Interviewer: The target is a DUF1858 domain-containing protein from Rhodobacterales.
Target sequence: MLLIDKNILVSKVLLDHPQTVSVFLKYEMLCVGCLVAPFHTIEDACLEHDLDEIAFRSDLTAAILTKPDSG
Starting binder sequence: SIFELAKELIKRPKVVVVMFMSEDGKYIFTLMKKDDNRYIFVAIEKKNLSPENVYIEDIEASADELAEVLEEKIREYLEKVQ

Backbone model:
Amino acid sequence: MLLIDKNILVSKVLLDHPQTVSVFLKYEMLCVGCLVAPFHTIEDACLEHDLDEIAFRSDLTAAILTKPDSG
Amino acid sequence: SIFELAKELIKRPKVVVVMFMSEDGKYIFTLMKKDDNRYIFVAIEKKNLSPENVYIEDIEASADELAEVLEEKIREYLEKVQ
């Protein structure tokens, strides 16, 4: 089951589940100096980066279910 | 330099996430704006891109305090992981 709909904003995914930053970095979708626009969806980001949307959303789901390092 | 960038960018009304790197290039930091005075500090080692290795800490700071708080959090994190 995919927990993140393709129509959800990238910024909302990151704010709600900060551990997903690892997935965005793994797919090279974020870089130093990049700004996250509040209107890009997961679908938009996958299209811009020519990614398999289902595979990407599956990795997001796995990251969301993973407990991060909290201080 | 990273403090000047983070301070300038997070003041922009449309900026929600700012990402920057440690001087040695081994760590990636992300500052996320939840609300006025509320942020999330995120850090990960570049060679260990797994969600369980993502360090997350909520920060409460005014805009005037943010650069100093961020500098301290970066220093504390780097001392712990190095």
Every structure and every verdict on binding discussed here is computed, a model's estimate rather than a measurement. Round one makes four replacements in the binder: M19G, V42Y, L49W and P51E. What happens?

Designer: A large predicted loss, so the start remains the current lead. The binder's Met19, in strand 1, lies against the target's Leu25, Leu30 and Cys31 and shares a backbone hydrogen bond with Gly33. In loops, Leu49 covers Leu25, and Pro51 sits against Gln19, Ala63 and Thr66. Val42, in strand 3, only grazes Pro18 and Val21. The model can't place the edited complex reliably, so no new contacts can be read. Glycine strips Met19's side chain from a greasy patch, which may contribute, but four changes came together.

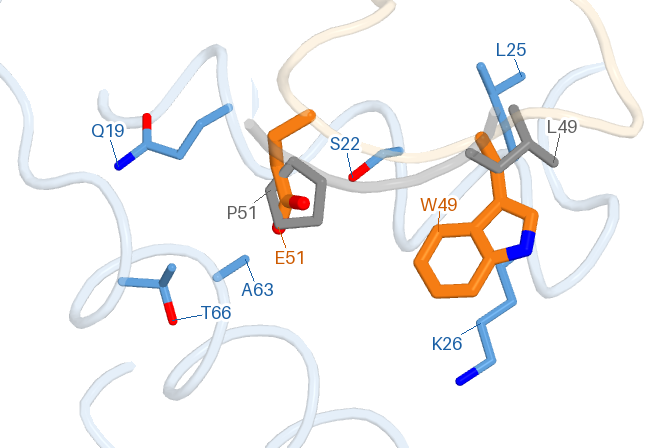
P51E and L49W, with the old side chains gray, the new ones orange and target residues including Gln19, Leu25, Ala63 and Thr66 blue. These views use one predicted model apiece and draw its polar contacts as dashes; some don't hold up in repeat predictions, and the text doesn't count them.

Interviewer: Round two tries P13L, K14G, V17E and I44G on the same lead. Does the binder tolerate them?

Designer: It is predicted to bind far worse, and nothing is kept. Val17, in strand 1, rests on the target's Val36, while Ile44, in strand 3, rests on Ser22. In the loop before them, Pro13 has no lasting contact and Lys14 only brushes Pro38. Again the new complex has no trustworthy placement. V17E puts a charge where a nonpolar side chain met a nonpolar neighbor, a plausible cause but not an isolated one.

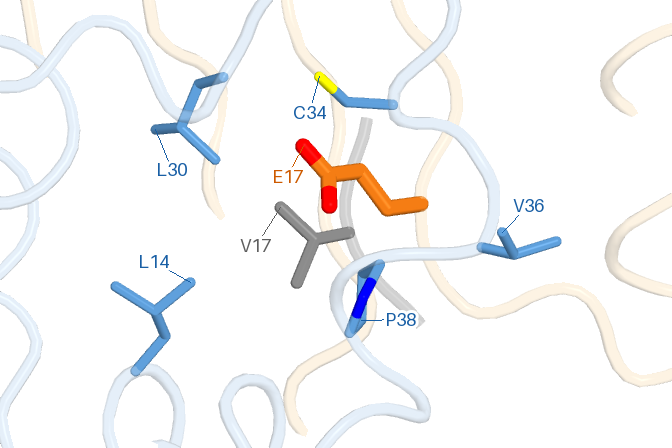
V17E, near the target's Leu14, Leu30, Val36 and Pro38.

Interviewer: Round three combines D36N, I56V and K80R. How does that set fare?

Designer: This one is predicted to strengthen binding, and all three replacements carry forward into the current lead. In strand 4, Val56 keeps Ile56's contacts with the target's Pro18 and Pro68 and its backbone hydrogen bond with Asp69, giving up only Gln19. In helix 2, Lys80 had no steady partner; Arg80 forms a salt bridge with Asp69. Residue 36, in a loop, touches nothing steadily before or after. The new pairing of opposite charges is a likely contributor, though no variant tests it alone.

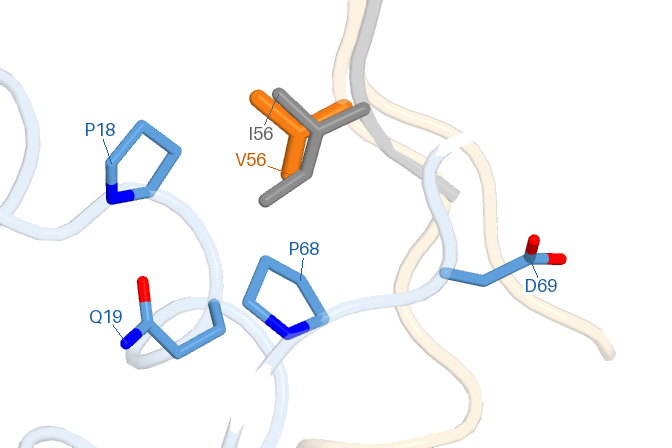
I56V, with the target's Pro18, Gln19, Pro68 and Asp69.

Interviewer: Round four applies V15Y, L49H and R80Q to that lead. What do the predictions say?

Designer: Affinity is expected to fall sharply, so the lead stands. Val15, in a loop, contacts the target's Leu35; Leu49 contacts Leu25; Arg80 holds its salt bridge with Asp69. The variant's pose is too uncertain to show what replaces them. Glutamine carries no charge, so it can't keep that salt bridge, which may be part of the loss.

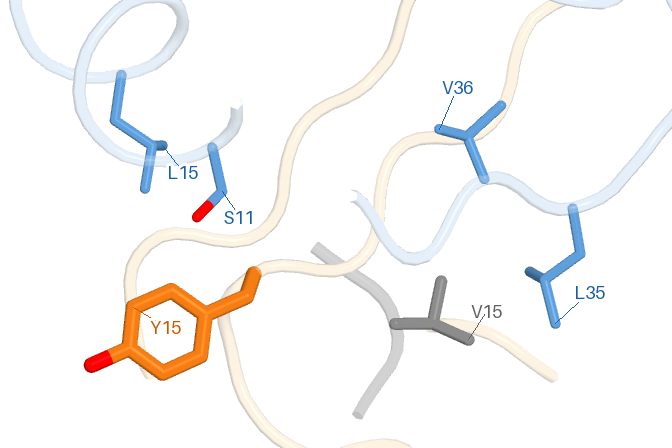
V15Y laid onto the earlier design's pose, near the target's Ser11, Leu15, Leu35 and Val36.

Interviewer: Round five brings K33H, I44L and V56A. Better or worse?

Designer: Far worse, by prediction, and the lead is unchanged. Here the contacts can be read. Ala56 still meets the target's Pro18 but loses Pro68 and the backbone hydrogen bond with Asp69, and neighboring Tyr55 lets go of Asp69 too. Leu44 keeps Ser22 and even adds Leu25, while His33, in strand 2, touches Leu15 as lightly as Lys33 did. Alanine's smaller side chain probably leaves too little surface at 56.

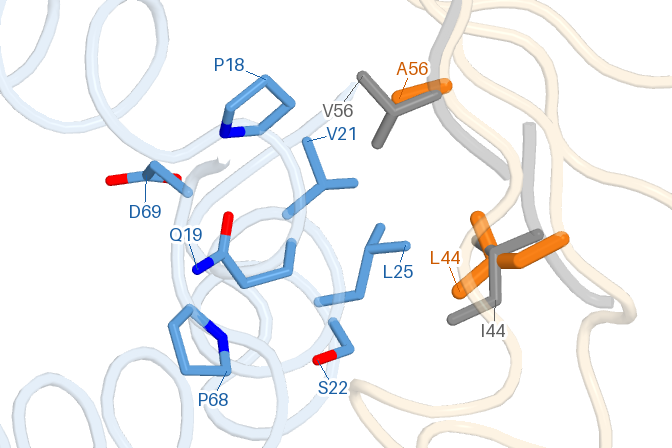
V56A and I44L, with target residues including Pro18, Ser22, Leu25, Pro68 and Asp69.

Interviewer: Round six has L9A, R12V, F20K and L49K. Where does that leave the binder?

Designer: With a large predicted loss and the same lead. Leu9, in helix 1, and Arg12, in a loop, both contact the target's Leu35; Ala9 and Val12 don't. Phe20, in strand 1, makes slight contact with Val32 and Gly33, and Lys20 makes none that lasts. Leu49 trades Leu25 for a faint touch on Lys26. That sets one positive charge beside another, which likely doesn't help.

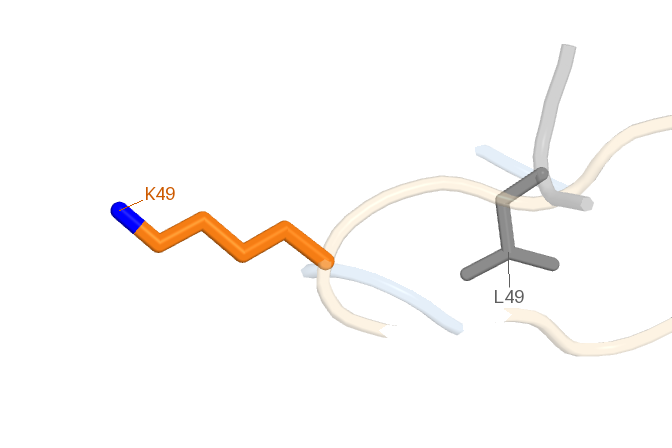
L49K, with the old binder laid onto the new pose; no target residue is close enough to be drawn.

Interviewer: Round seven pairs K14Y with V54L and V56T. Does the tyrosine find something to hold?

Designer: It does, reaching the target's Pro38 and Phe39, yet the set is predicted to weaken binding greatly and is dropped. Leu54, in a loop, keeps Gln19 and Ser22, but its backbone hydrogen bond shifts from Asp69 to Lys67. Thr56 retains only a slight touch on Pro18, losing Pro68 and the bond with Asp69. Threonine is more polar than valine, so it may suit this proline-lined spot less well.

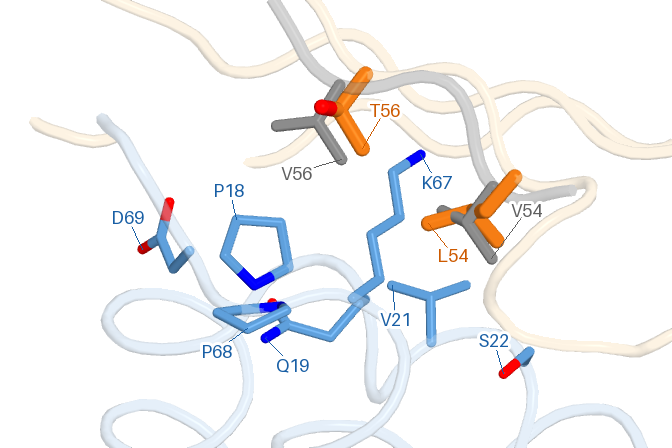
V54L and V56T, with target residues including Pro18, Gln19, Ser22, Lys67 and Asp69.

Interviewer: Round eight is K14E, K34M and P51S. Can a serine stand in for Pro51?

Designer: Not in this company: the predicted loss is large, and the lead stays. Ser51 keeps the target's Gln19 and Ala63 and gains two hydrogen bonds, one from its side chain to Ala63's backbone and one from its own backbone to Ser22. It loses Thr66, however, and nearby Val54 and Tyr55 lose their contacts with Asp69. Glu14 finds no steady partner, and Met34, in strand 2, brushes Leu15 just as Lys34 did. The new bonds apparently don't make up for what goes missing.

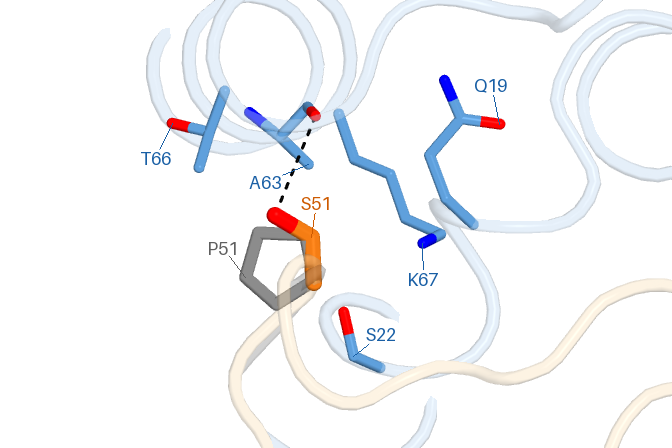
P51S, with the target's Gln19, Ser22, Ala63, Thr66 and Lys67.

Interviewer: Round nine swaps in P51V, Y55W and R80M. What is the result?

Designer: The binder is expected to lose much of its affinity, and the lead holds. Pro51 covers the target's Gln19, Ala63 and Thr66; Tyr55, in strand 4, lies against Asp69 and Ser70; Arg80 pairs with Asp69. No dependable pose emerges for the variant. Methionine is uncharged and can't form that salt bridge, a reasonable partial explanation.

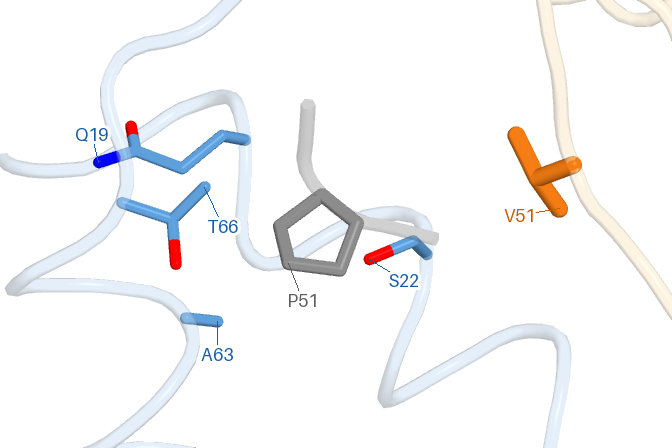
P51V laid onto the earlier design's pose, near the target's Gln19, Ser22, Ala63 and Thr66.

Interviewer: Round ten makes R12K, M19E, F20V and M32A together. How does it come out?

Designer: Much worse in the predictions, so none is kept. Met19 sits on the target's Leu25 and Leu30, and Met32, in strand 2, on Leu14, Leu15 and Pro18. Arg12 meets Leu35, and Phe20 has only its light touch on Val32 and Gly33. The model loses confidence in the whole arrangement. M19E would place a charge among leucines, a probable though unisolated problem.

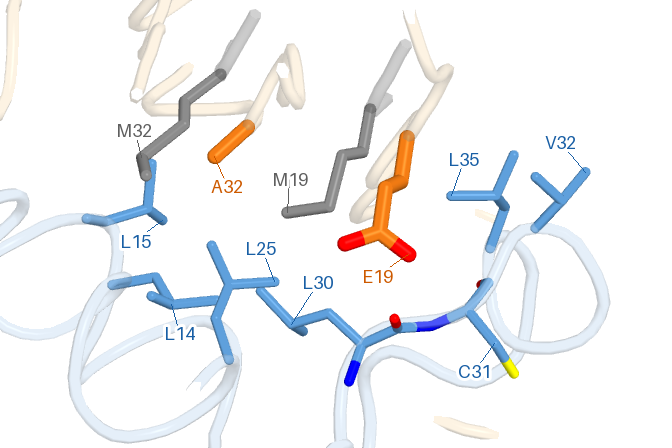
M19E and M32A, with target residues including Leu14, Leu15, Leu25 and Leu30.

Interviewer: Round eleven offers M19Q, L49H, S50K and V54Y. Does an uncharged polar residue at 19 do any better?

Designer: No, this set also brings a large predicted loss, and the lead is untouched. Met19 and Leu49 both cover the target's Leu25, Val54 contacts Gln19 and Ser22 while bonding through its backbone to Asp69, and Ser50 merely skims Ser22. The new contacts can't be resolved. Glutamine is about as long as methionine but polar, so polarity is the likelier fault at 19, if 19 is to blame.

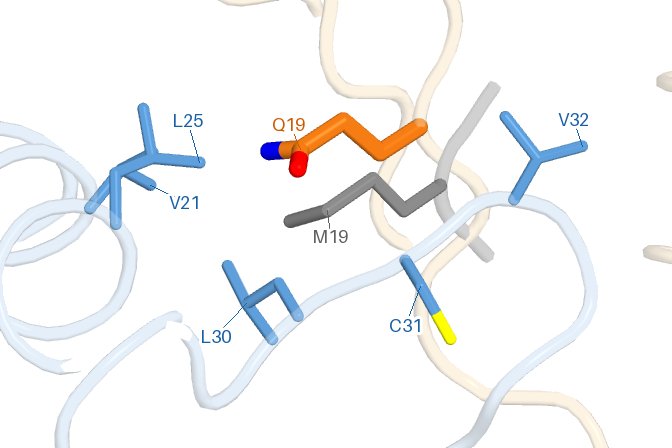
M19Q, with the target's Val21, Leu25, Leu30, Cys31 and Val32.

Interviewer: Round twelve applies V18T, F20K, P51V and E52Q. What follows?

Designer: Binding is predicted to weaken greatly; the lead remains. Only Pro51 has firm contacts here, with the target's Gln19, Ala63 and Thr66. Val18 grazes Leu35, Phe20 grazes Val32 and Gly33, and Glu52, in a loop, skirts residues 66 to 69. With no reliable pose and such light contacts at three of the four sites, the size of the drop isn't really explained.

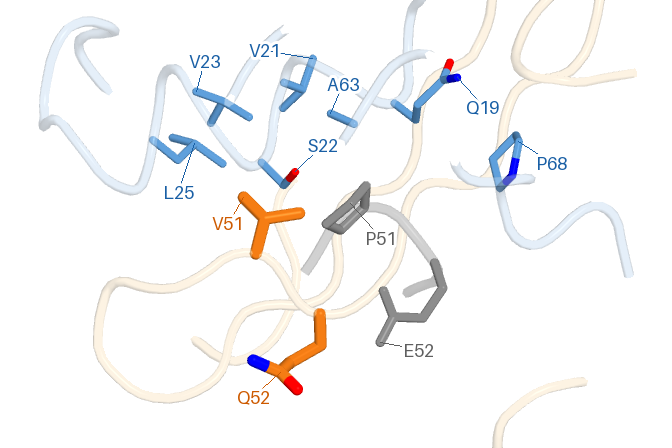
P51V and E52Q laid onto the earlier design's pose, with target residues including Gln19, Ser22, Ala63 and Pro68.

Interviewer: Round thirteen keeps V18T and adds M32K and E52D, all on the current lead. Any change?

Designer: Another steep predicted loss, and no change of lead. Met32 lies across the target's Leu14, Leu15 and Pro18, whereas Val18 and Glu52 have only light contacts. The modelled complex is again too uncertain to read. M32K sets a positive charge in a nonpolar patch, the most plausible cause of the three.

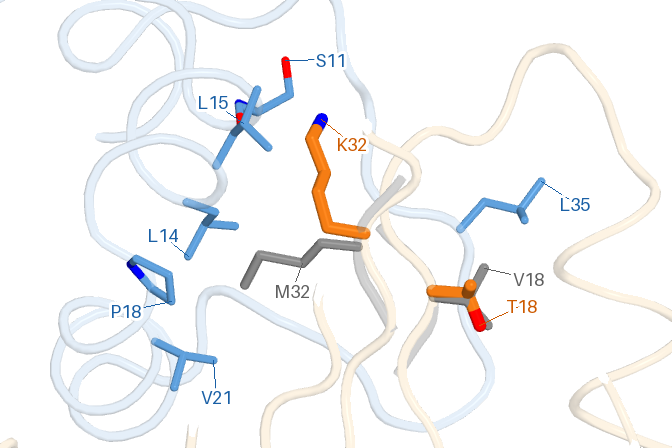
M32K and V18T, with target residues including Leu14, Leu15, Pro18 and Leu35.

Interviewer: Round fourteen is V42I, V54N and V56A. Does asparagine's hydrogen bonding pay off?

Designer: The set is predicted to bind far worse, so it is set aside. Asn54's side chain bonds to the backbone of the target's Gln19, and the residue also bonds to Ser22 and, through its own backbone, to Lys67. The backbone bond with Asp69 is gone. Ala56 has no steady contact left, while Ile42 keeps Val21 and adds Pro18. Alanine's small size again looks costly at 56, but it is never tested alone.

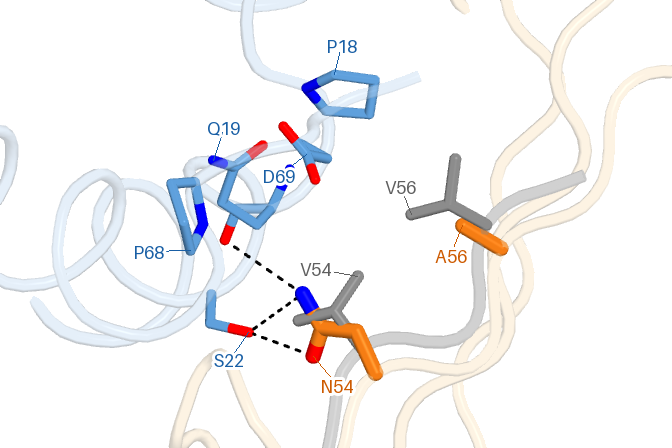
V54N and V56A, with the target's Pro18, Gln19, Ser22, Pro68 and Asp69.

Interviewer: Round fifteen combines V17E, S50K and V56I. What do the contacts show?

Designer: A large predicted loss accompanies them, and the lead survives. Glu17 leaves the target's Val36, backbone hydrogen bond included, and ends up against Pro38. Ile56 meets Pro18, Gln19 and Lys67 but loses Pro68 and the backbone bond with Asp69. Lys50 skims Ser22 as Ser50 did. A charged side chain is a poor match for Pro38, which may be one factor.

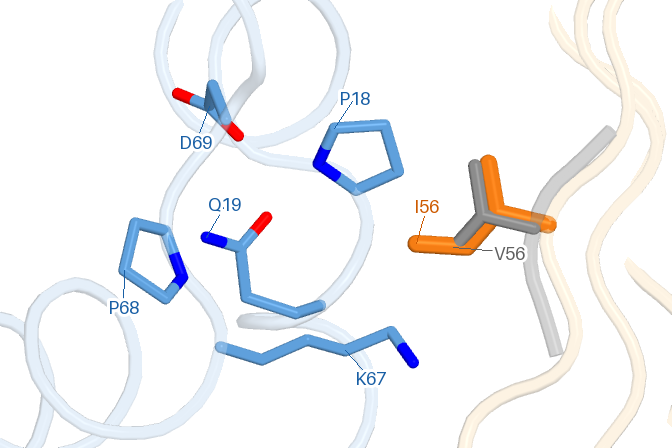
V56I, with the target's Pro18, Gln19, Lys67, Pro68 and Asp69.

Interviewer: Round sixteen makes V17M, V42M, K47E and I59L. How do two new methionines fare?

Designer: A predicted gain, and all four replacements join the current lead. Met17 gives up Val36 and its backbone bond there, but reaches the target's Leu14, Leu30 and Pro38. Met42 keeps Val21 and adds Pro18. Nearby, Val16 moves from Leu15 to Pro38 and Phe39, while Met19 loses its backbone bond with Gly33. Residues 47, in a loop, and 59, in strand 4, have no steady contact before or after. Methionine's longer nonpolar side chain probably helps by covering more of this greasy surface.

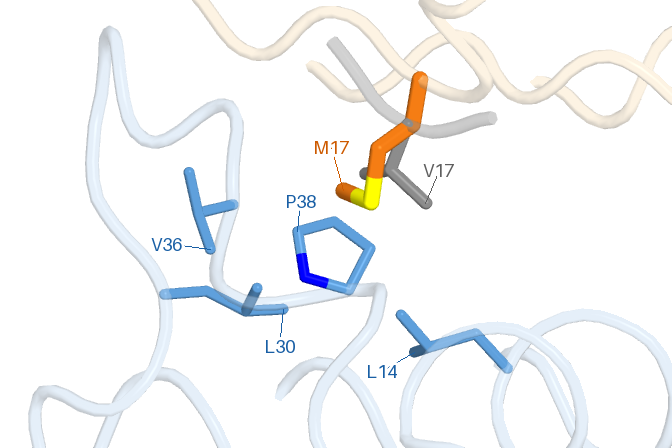
V17M, with the target's Leu14, Leu30, Val36 and Pro38.

Interviewer: Round seventeen applies M17V, M42V, N53D and V56I, so three positions return to their starting residues. What happens?

Designer: Binding is predicted to weaken greatly, and the lead stays as it was. Val17 goes back to the target's Val36 and loses Leu14, Leu30 and Pro38. Val42 keeps Val21 but drops Pro18. Ile56 holds Pro18 and Gln19 without Pro68 or the backbone bond to Asp69, and Asp53, in a loop, loses Asn53's light touch on Asp69. The shorter side chains at 17 and 42 cover less, which fits the loss without proving its source.

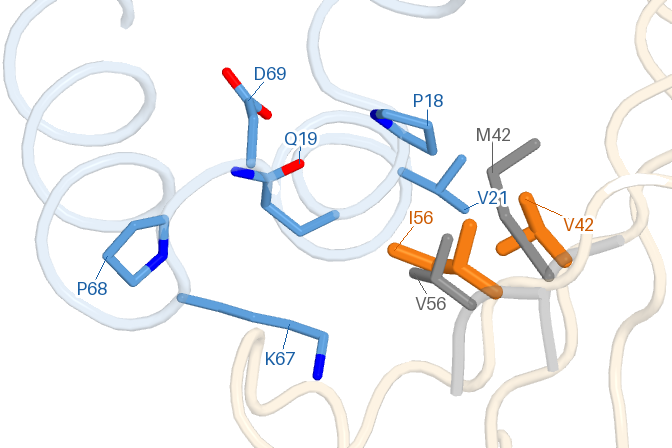
V56I and M42V, with target residues including Pro18, Val21, Pro68 and Asp69.

Interviewer: Which design stands as the overall best?

Designer: The one from round sixteen, predicted to bind far better than the start. It carries V17M, D36N, V42M, K47E, I56V, I59L and K80R.
Best design sequence: SIFELAKELIKRPKVVMVMFMSEDGKYIFTLMKKDNNRYIFMAIEKENLSPENVYVEDLEASADELAEVLEEKIREYLERVQ

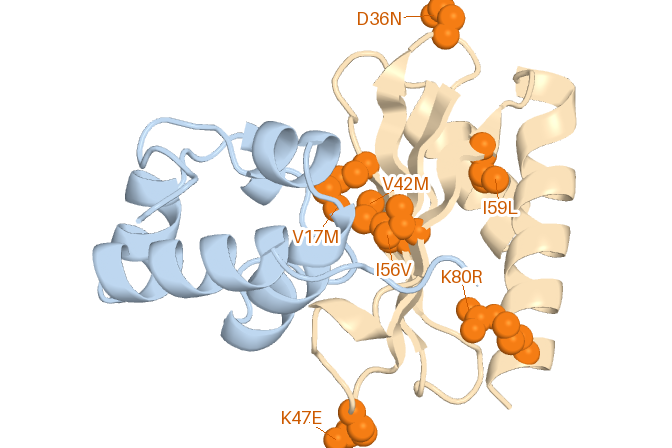
The whole final complex, with the target pale blue, the binder pale orange and the side chains that differ from the start as orange spheres.

Interviewer: So what does this target want from a binder?

Designer: The predictions favor a broad nonpolar face. Binder positions 17, 19 and 32 want long, uncharged, greasy side chains against the target's Leu14, Leu15, Leu25 and Leu30; methionine serves at all three. Every round with a charged, polar or shrunken residue at 19 or 32 loses, as does every round with glutamate at 17. Position 42 also appears to favor methionine, against Pro18 and Val21.

Leucine at 49 and proline at 51 are best kept, since every round that changes either one loses. Valine at 56 suits Pro18 and Pro68; alanine and threonine there lose contacts. Isoleucine is less clear, because it made the Asp69 backbone bond in the start but not in later rounds. Valine at 54 also looks worth keeping, for its own backbone bond to Asp69.

At 80, arginine offers a positive charge to Asp69, and both rounds with an uncharged residue there lose. The thing to avoid is trading nonpolar cover for charge, or counting on new hydrogen bonds to repay it. Because replacements always came in groups, these remain leanings about single positions, not proofs.